The target is a bacterial efflux transporter periplasmic adaptor subunit.

Target sequence: MKKPPHKIILAHAIAGTLACAALYAGWFHAAAHSAPAVPAPAPLLVREGHRLSVPAGSPLRERLRVDAIGESTSSHLLSLPATVEADPARTVNILPPLAGRLLALQVRLGDTVRAGQLLATMSSPDLAQAVADAQKARDALALAERALARAQGVNEAGSNAAKDVEAARSAVVQQTAELRRSEARLRAIGAGDGGDGRVLRIVAPMAGTVTALNVARGAVLNDTNAALMTVSNLERVWVGVSVPENLLGQVAAGQKATVTLASQPGRHFAGTVGFVGTLLDADTRRARARIAFDNPDGSFRPNMFATAQIELPQAAQPQVPSSALLMNNDSVSVFVEVQPWTFERRPVELGREDGERVRIRGGLAAGERVVVQGGVLLND

Starting minibinder sequence: MSKKRDEDFEKQYQQFKELAKKRGVKIDEELEDFFKLVTGYLANFNMTEETFEEFMKFYREQKKKEE

Structure prediction before any mutation:
Amino acid sequence: MKKPPHKIILAHAIAGTLACAALYAGWFHAAAHSAPAVPAPAPLLVREGHRLSVPAGSPLRERLRVDAIGESTSSHLLSLPATVEADPARTVNILPPLAGRLLALQVRLGDTVRAGQLLATMSSPDLAQAVADAQKARDALALAERALARAQGVNEAGSNAAKDVEAARSAVVQQTAELRRSEARLRAIGAGDGGDGRVLRIVAPMAGTVTALNVARGAVLNDTNAALMTVSNLERVWVGVSVPENLLGQVAAGQKATVTLASQPGRHFAGTVGFVGTLLDADTRRARARIAFDNPDGSFRPNMFATAQIELPQAAQPQVPSSALLMNNDSVSVFVEVQPWTFERRPVELGREDGERVRIRGGLAAGERVVVQGGVLLND
Amino acid sequence: MSKKRDEDFEKQYQQFKELAKKRGVKIDEELEDFFKLVTGYLANFNMTEETFEEFMKFYREQKKKEE
């Protein structure tokens, strides 16, 4: 323990204390601005208001991954119930041309027919009358022609005979017009092809298959709007899809579709939506979309049940991997790199998940840089 | 087509109800709506035991897809 002389110690103590205080303050100021032998490690994060910066030398720079966000336009599949239909443009209902009676039926349900093939024969009171009227008109013309020939022979003798020739010639013109009218009626009925005129022949207007048969031999045909049978060419068919009103805006002609028949669940048939009907069914509130198919092997039969998967284009939306999402108190956010190694937390609205990626409906634009890995390390 | 379709639908729906009763199948509103949806566009469709089984199989498969 050092005890200097009282007077000198006090003077030296005061001066030494002031000098030490000045040197200590200078040394303390120099020590405060000078790092010790080893610099302090860089901070993990630096908060700058709404932004988080990861300084150079931070170990977080090796643990964060930041990627530019791309877009996706992946198709969405819409699955709807459907049925196989005969093509209306390749289907004809065979109507009786007149009321009458079916005499003979030359085909059966399921038969293949050719254009012009005899399907049935029938009788009709109206045909019988038309034949009788035409025969009566032929007889009347023949009579008028004989009267003209007689009048021409007499006319060579005088002027009064010229008046009789004119009258006889006028009668021939009138009976010729009546015969022409009667024969035109027979042709309109379908009896003008050189048959006996007492039997109507009902022929196929096109090649196809008899898909419905509504009559038997001897049937009374009272309603000429009631089909005897239906002939359909099934080489091409439609698959009709019932589209609910709320999805109708998403279904359009030209979209790809895959059809699966309920009877053949292992076979898939690729097609394209041909058209979408504009009218909603009042009871079901659905419109009909139709997909045409070639049917070379007969796999498609009218009235079969099917499922149609229609490809719907999706609007382009930003996608992020699910690892970029931060879940806090029922909110979802991402970290966006606004400057190199400087991030902002941004709330986002989620869309549909596509595997390990999630679409963003709002809060993010394509081309923005987002923390895709390690974002949890930036929380707090 | 609407008048004829309504008459044909009602006839086929009555046969569908009879077959469902025979097999102990309950017809709720969902099943009835699906029947209208699928069979309302069929031409010359006849409800038989075979078509009943095909329809019910199709209905159950469609219901699974909606779940």

All structures and binding effects described here are computed estimates that only experiments could confirm.

Following the replacement L42→Q, the binder is predicted to bind the target far less tightly. In the starting design, L42 sits in a binder loop and rests against the target's strand residues T83 and N303. With glutamine there, the model cannot place the binder reliably. Glutamine is close to leucine in size but ends in a polar amide, which is costly to shield from water, so the site probably prefers a nonpolar side chain. The starting design remains the parent sequence, the best design so far and the one on which the next variant is built.

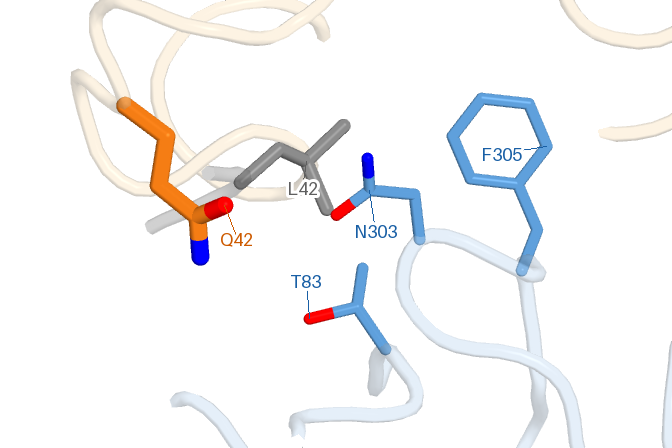
L42→Q laid onto the earlier design's pose beside target T83, N303 and F305, with the old side chain in gray, the new one in orange and target residues in blue. Here and below, any dashes link polar atoms that lie close in one sampled model; a bond that most other predictions lack is treated as absent in the text.

Judged against the parent sequence, V38→A together with Y41→N confers greatly diminished predicted binding. V38, in the binder's second helix, lies against target P81 and F305, while Y41 in the loop leans on target R288. The variant has no dependable bound arrangement. Both replacements shorten a side chain, and alanine in particular could leave a gap over the nonpolar proline and phenylalanine rings, but this pair cannot show which change is responsible. Neither is kept.

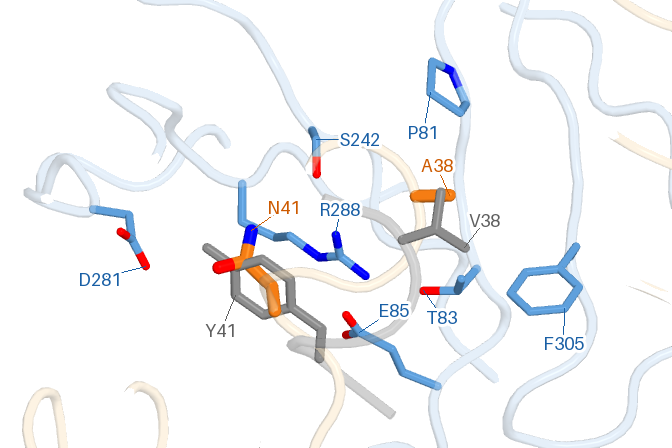
V38→A and Y41→N, with target P81, T83, E85, S242, D281, R288 and F305.

The variant F45→S gives a large predicted loss of affinity. F45, in the binder's loop, only grazes target N303, yet with serine in its place the modelled complex becomes uncertain. So faint a contact does not explain the result. The aromatic ring may help hold the loop in shape, which a small polar side chain could not easily do. F45 stays.

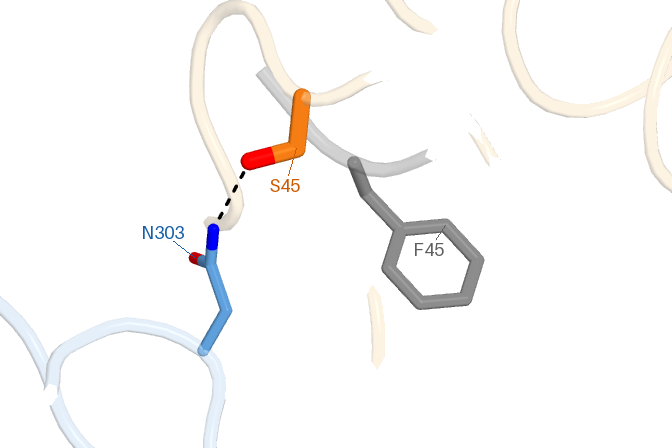
F45→S, with target N303.

The predicted affinity of the variant carrying Q62→F and K65→N, set against the parent sequence, comes out ahead. Both positions are in the binder's third helix. Q62 makes a hydrogen bond to target T307, whereas F62 gives up that bond and spreads across target S79, L80, P81 and T307. K65 brushes T307, and N65 has no lasting contact with the target. A broad ring covering this strand surface is plausibly worth more than an exposed hydrogen bond, although the effects of the two replacements are not separated here. Both enter the parent sequence.

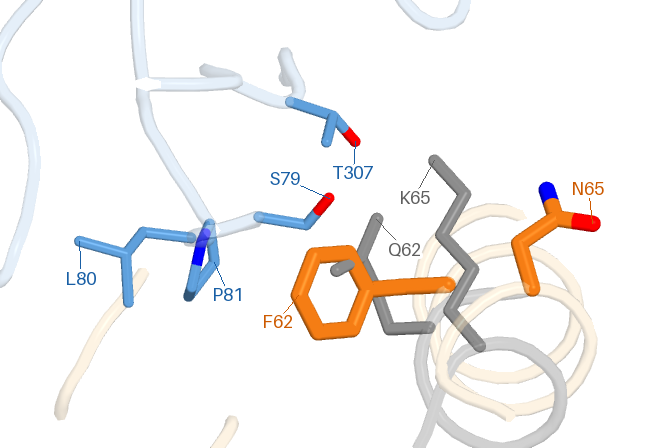
Q62→F and K65→N, with target S79, L80, P81 and T307.

As a result of F34→Y and N44→W, predicted affinity decreases sharply. F34, in the second helix, rests on target P81, and N44, in the loop, sits against target A212. No trustworthy placement emerges for the variant. Tyrosine adds a hydroxyl that needs water or a bonding partner, and tryptophan needs much more room than asparagine. Either could disturb the fit, and both are dropped.

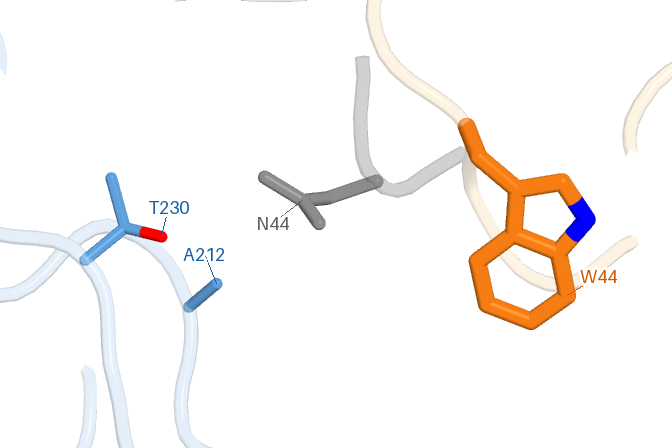
N44→W laid onto the earlier design's pose, with target A212 and T230.

With Y41→N and A43→V, the predicted affinity class is improved. N41 still lies against target R288, and V43 keeps the backbone hydrogen bond that A43 makes to target N303. The new contact appears nearby, where binder F45 now settles against target F305. The pair may reshape the loop so that these aromatic rings meet, though neither replacement can be credited alone. Y41→N is evidently acceptable in this setting, which casts suspicion on V38→A in the earlier pairing without proving the case. N41 and V43 are carried forward.

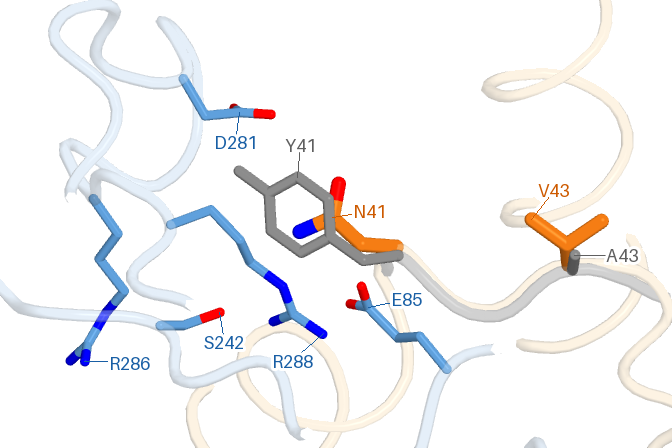
Y41→N and A43→V, with target E85, S242, D281, R286 and R288.

Following E54→R and F62→M, the binder is expected to hold the target much less tightly. Position 54, in the third helix, only skims target F305 with either side chain. M62 keeps the contacts with target P81 and T307 but loses the one that F62 makes with L80. A flexible methionine may cover this surface less well than a flat ring, and the charge reversal at 54 could also unsettle the binder itself. The parent sequence is unchanged.

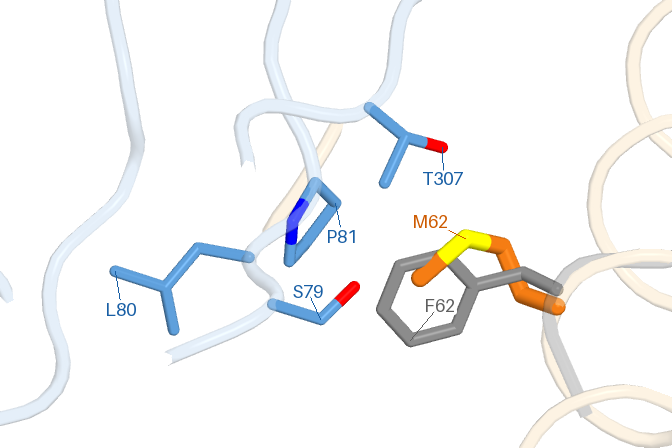
F62→M, with target S79, L80, P81 and T307.

Judged against the parent sequence, K36→L with V43→I confers diminished predicted binding. In the second helix, L36 makes firmer contact with the target's loop residue T284 than K36 does, and I43 preserves the backbone hydrogen bond to target N303. However, binder D6 now comes close to target D283. Repulsion between these negative charges may outweigh the added contact, and removing a positive lysine could aggravate it. Neither replacement is retained.

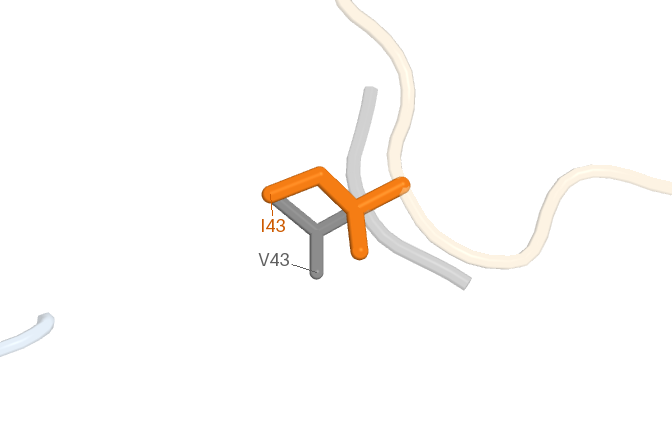
V43→I, with no target residue close enough to be drawn.

The variant F34→I leads to a large loss in predicted affinity. I34 still touches target P81, but the surrounding contacts shift: binder V38 picks up target T83, binder T39 meets target F305, and binder F45 loses its contact with F305. Isoleucine is nonpolar too, so that property alone is not enough here. The flat phenylalanine ring probably sets how the helix sits on the proline, and the loss with the F34→Y pair is compatible with a narrow preference at this position. F34 stays.

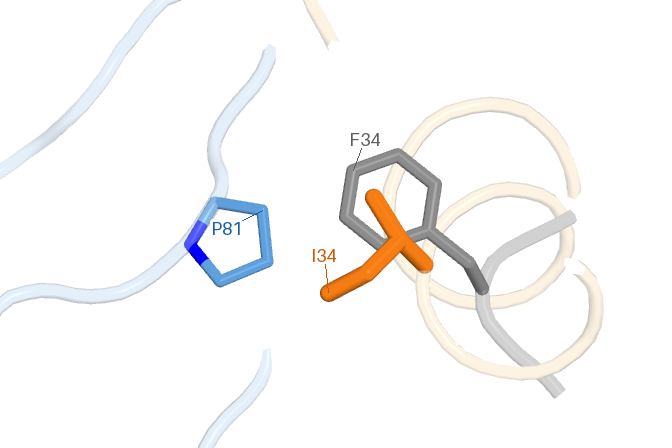
F34→I, with target P81.

The computed affinity of the variant with F45→P and T51→N comes out far behind that of the parent sequence. P45 has no stable contact with the target, so the ring contact with target F305 disappears, and binder N44 also leaves target A212. Position 51, in the third helix, stays clear of the target before and after. Proline both removes the aromatic ring and restricts the backbone, so a distorted loop is a reasonable reading, in line with the serine result. An effect of N51 on the fold cannot be excluded, and both replacements are discarded.

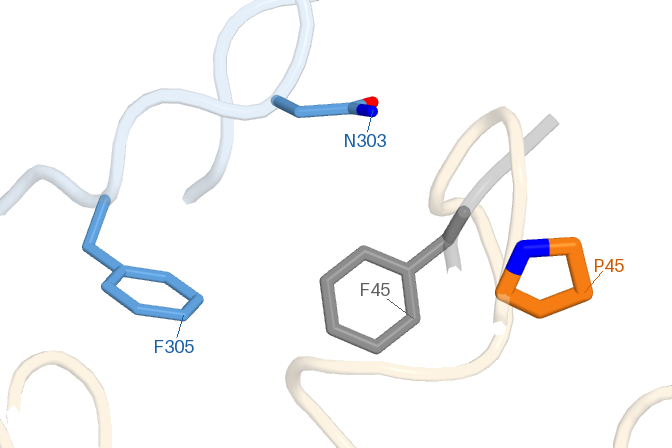
F45→P, with target N303 and F305.

As a result of L37→I, predicted affinity increases. L37, in the second helix, contacts target P81, S242 and R286 and makes a backbone hydrogen bond to S242. I37 keeps that bond and the R286 contact, but turns from P81 toward target T284, while binder V38 also loses touch with P81. Isoleucine is the same size as leucine and branches closer to the backbone, a shape that seems to suit the surface formed by T284 and R286. The gain thus appears to come from better fit rather than a larger interface. I37 joins the parent sequence.

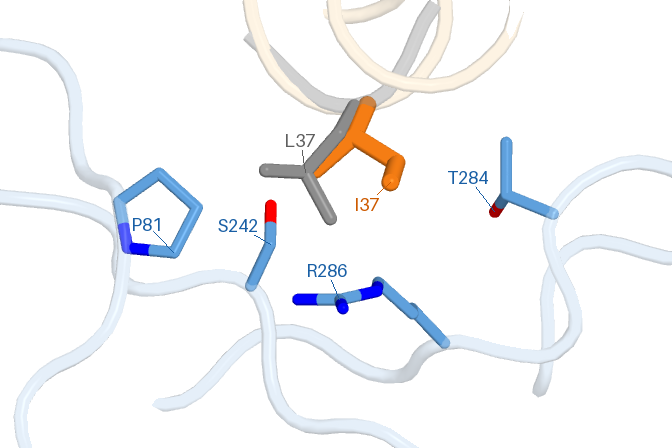
L37→I, with target P81, S242, T284 and R286.

With L42→Q and N65→L, the predicted affinity class is severely compromised. Here Q42 remains against target T83 and N303 and even adds a hydrogen bond to the N303 backbone, while L65 gains contact with target T307. The contacts alone do not account for the loss. Since L42→Q also fares badly by itself, a likely explanation is that the new bond does not repay the cost of taking the amide out of water. Neither change is adopted.

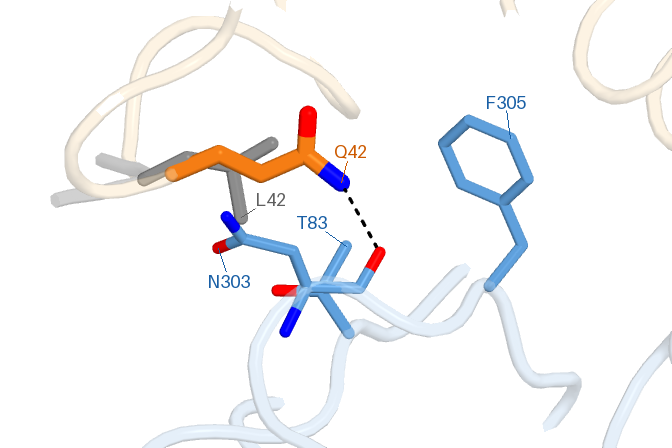
L42→Q, with target T83, N303 and F305.

Following K57→E, the binder is predicted to bind about as tightly as the parent sequence. This third-helix position makes no persistent contact with the target as either lysine or glutamate, which probably explains why a full charge reversal matters so little. With no clear gain, K57 is kept.

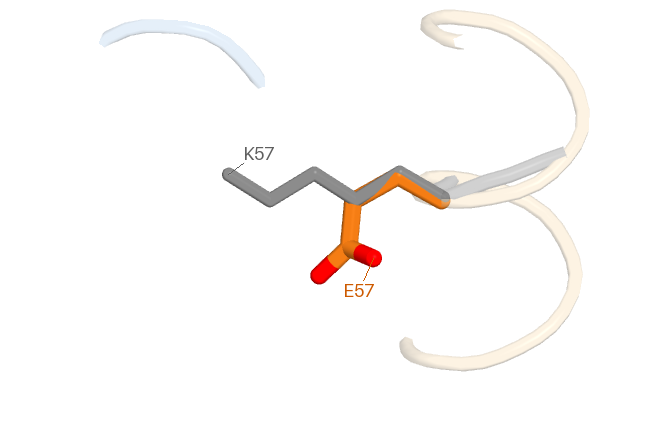
K57→E, with no target residue close enough to be drawn.

Relative to the parent sequence, D33→L with L42→Q confers much weaker predicted binding. D33, in the second helix, has no regular partner on the target, whereas L33 reaches target T284, and binder I37 gains contact with target P81. Q42 again sits against T83 and N303 and bonds to the N303 backbone. The added nonpolar contacts do not rescue the variant. Glutamine at 42 is the probable burden, leaving the value of L33 alone unknown, and the parent sequence stands.

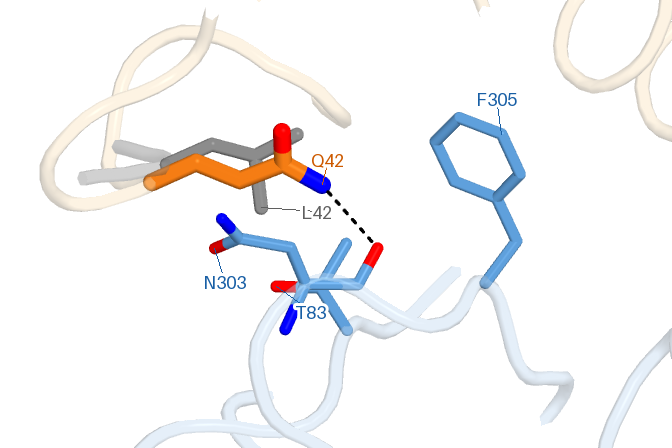
L42→Q, with target T83, N303 and F305.

The variant combining L42→Q and F62→Q shows a large predicted loss of affinity. This time Q42 makes no sustained contact with the target, giving up leucine's place on T83 and N303. Q62 recovers the original hydrogen bond to target T307 but abandons the surface over S79, L80 and P81. Each replacement trades nonpolar coverage for an amide, and both may contribute to the loss. Neither is carried forward.

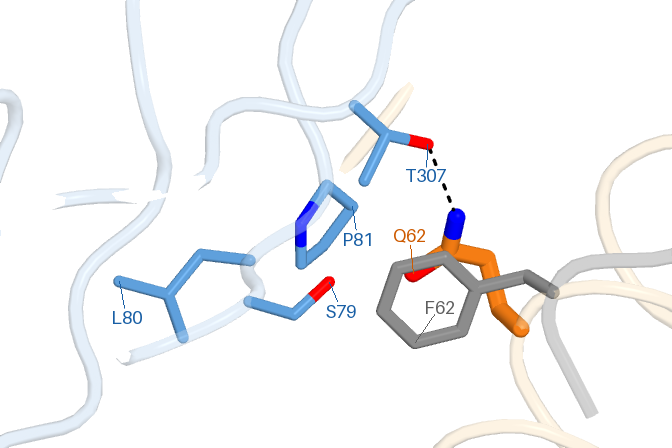
F62→Q, with target S79, L80, P81 and T307.

The best design overall carries L37→I, Y41→N, A43→V, Q62→F and K65→N. It is predicted to bind far better than the starting design, and its interface is modelled with confidence.

Final sequence: MSKKRDEDFEKQYQQFKELAKKRGVKIDEELEDFFKIVTGNLVNFNMTEETFEEFMKFYREFKKNEE

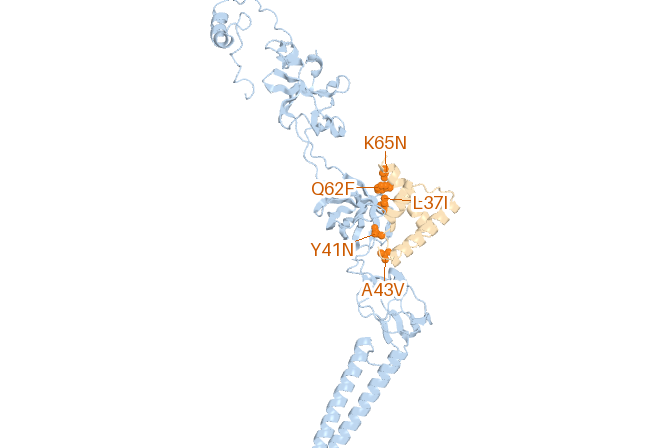
The whole final complex, with the target in pale blue, the binder in pale orange and the side chains that differ from the start as orange spheres.

For this target, the predictions favor well-shaped nonpolar side chains covering the strands around P81 and F305. Binder F34 rests on P81, while V38, F45 and F55 gather on F305. Binder F58 spans target P81, A262, F305 and A306, and F62 extends the cover over S79, L80, P81 and T307. Phenylalanine is the favored residue among those tried at 34, 45 and 62, with the most direct evidence at 34 and 45. The roles of F55 and F58 rest on their contacts alone, as neither is varied.

Around that patch, the predictions favor isoleucine at binder position 37, against target T284 and R286, and leucine at 42, against T83 and N303. The backbone hydrogen bonds from binder 37 to target S242 and from binder 43 to target N303 are worth preserving, and N41 with V43 is the favored loop pairing. The predictions argue against glutamine at 42 even when it forms a hydrogen bond, against losing the ring at 34 or 45, and, more tentatively, against shrinking V38 or bringing negative charge near target D283. A charge change away from the interface, as at binder position 57, is expected to offer little.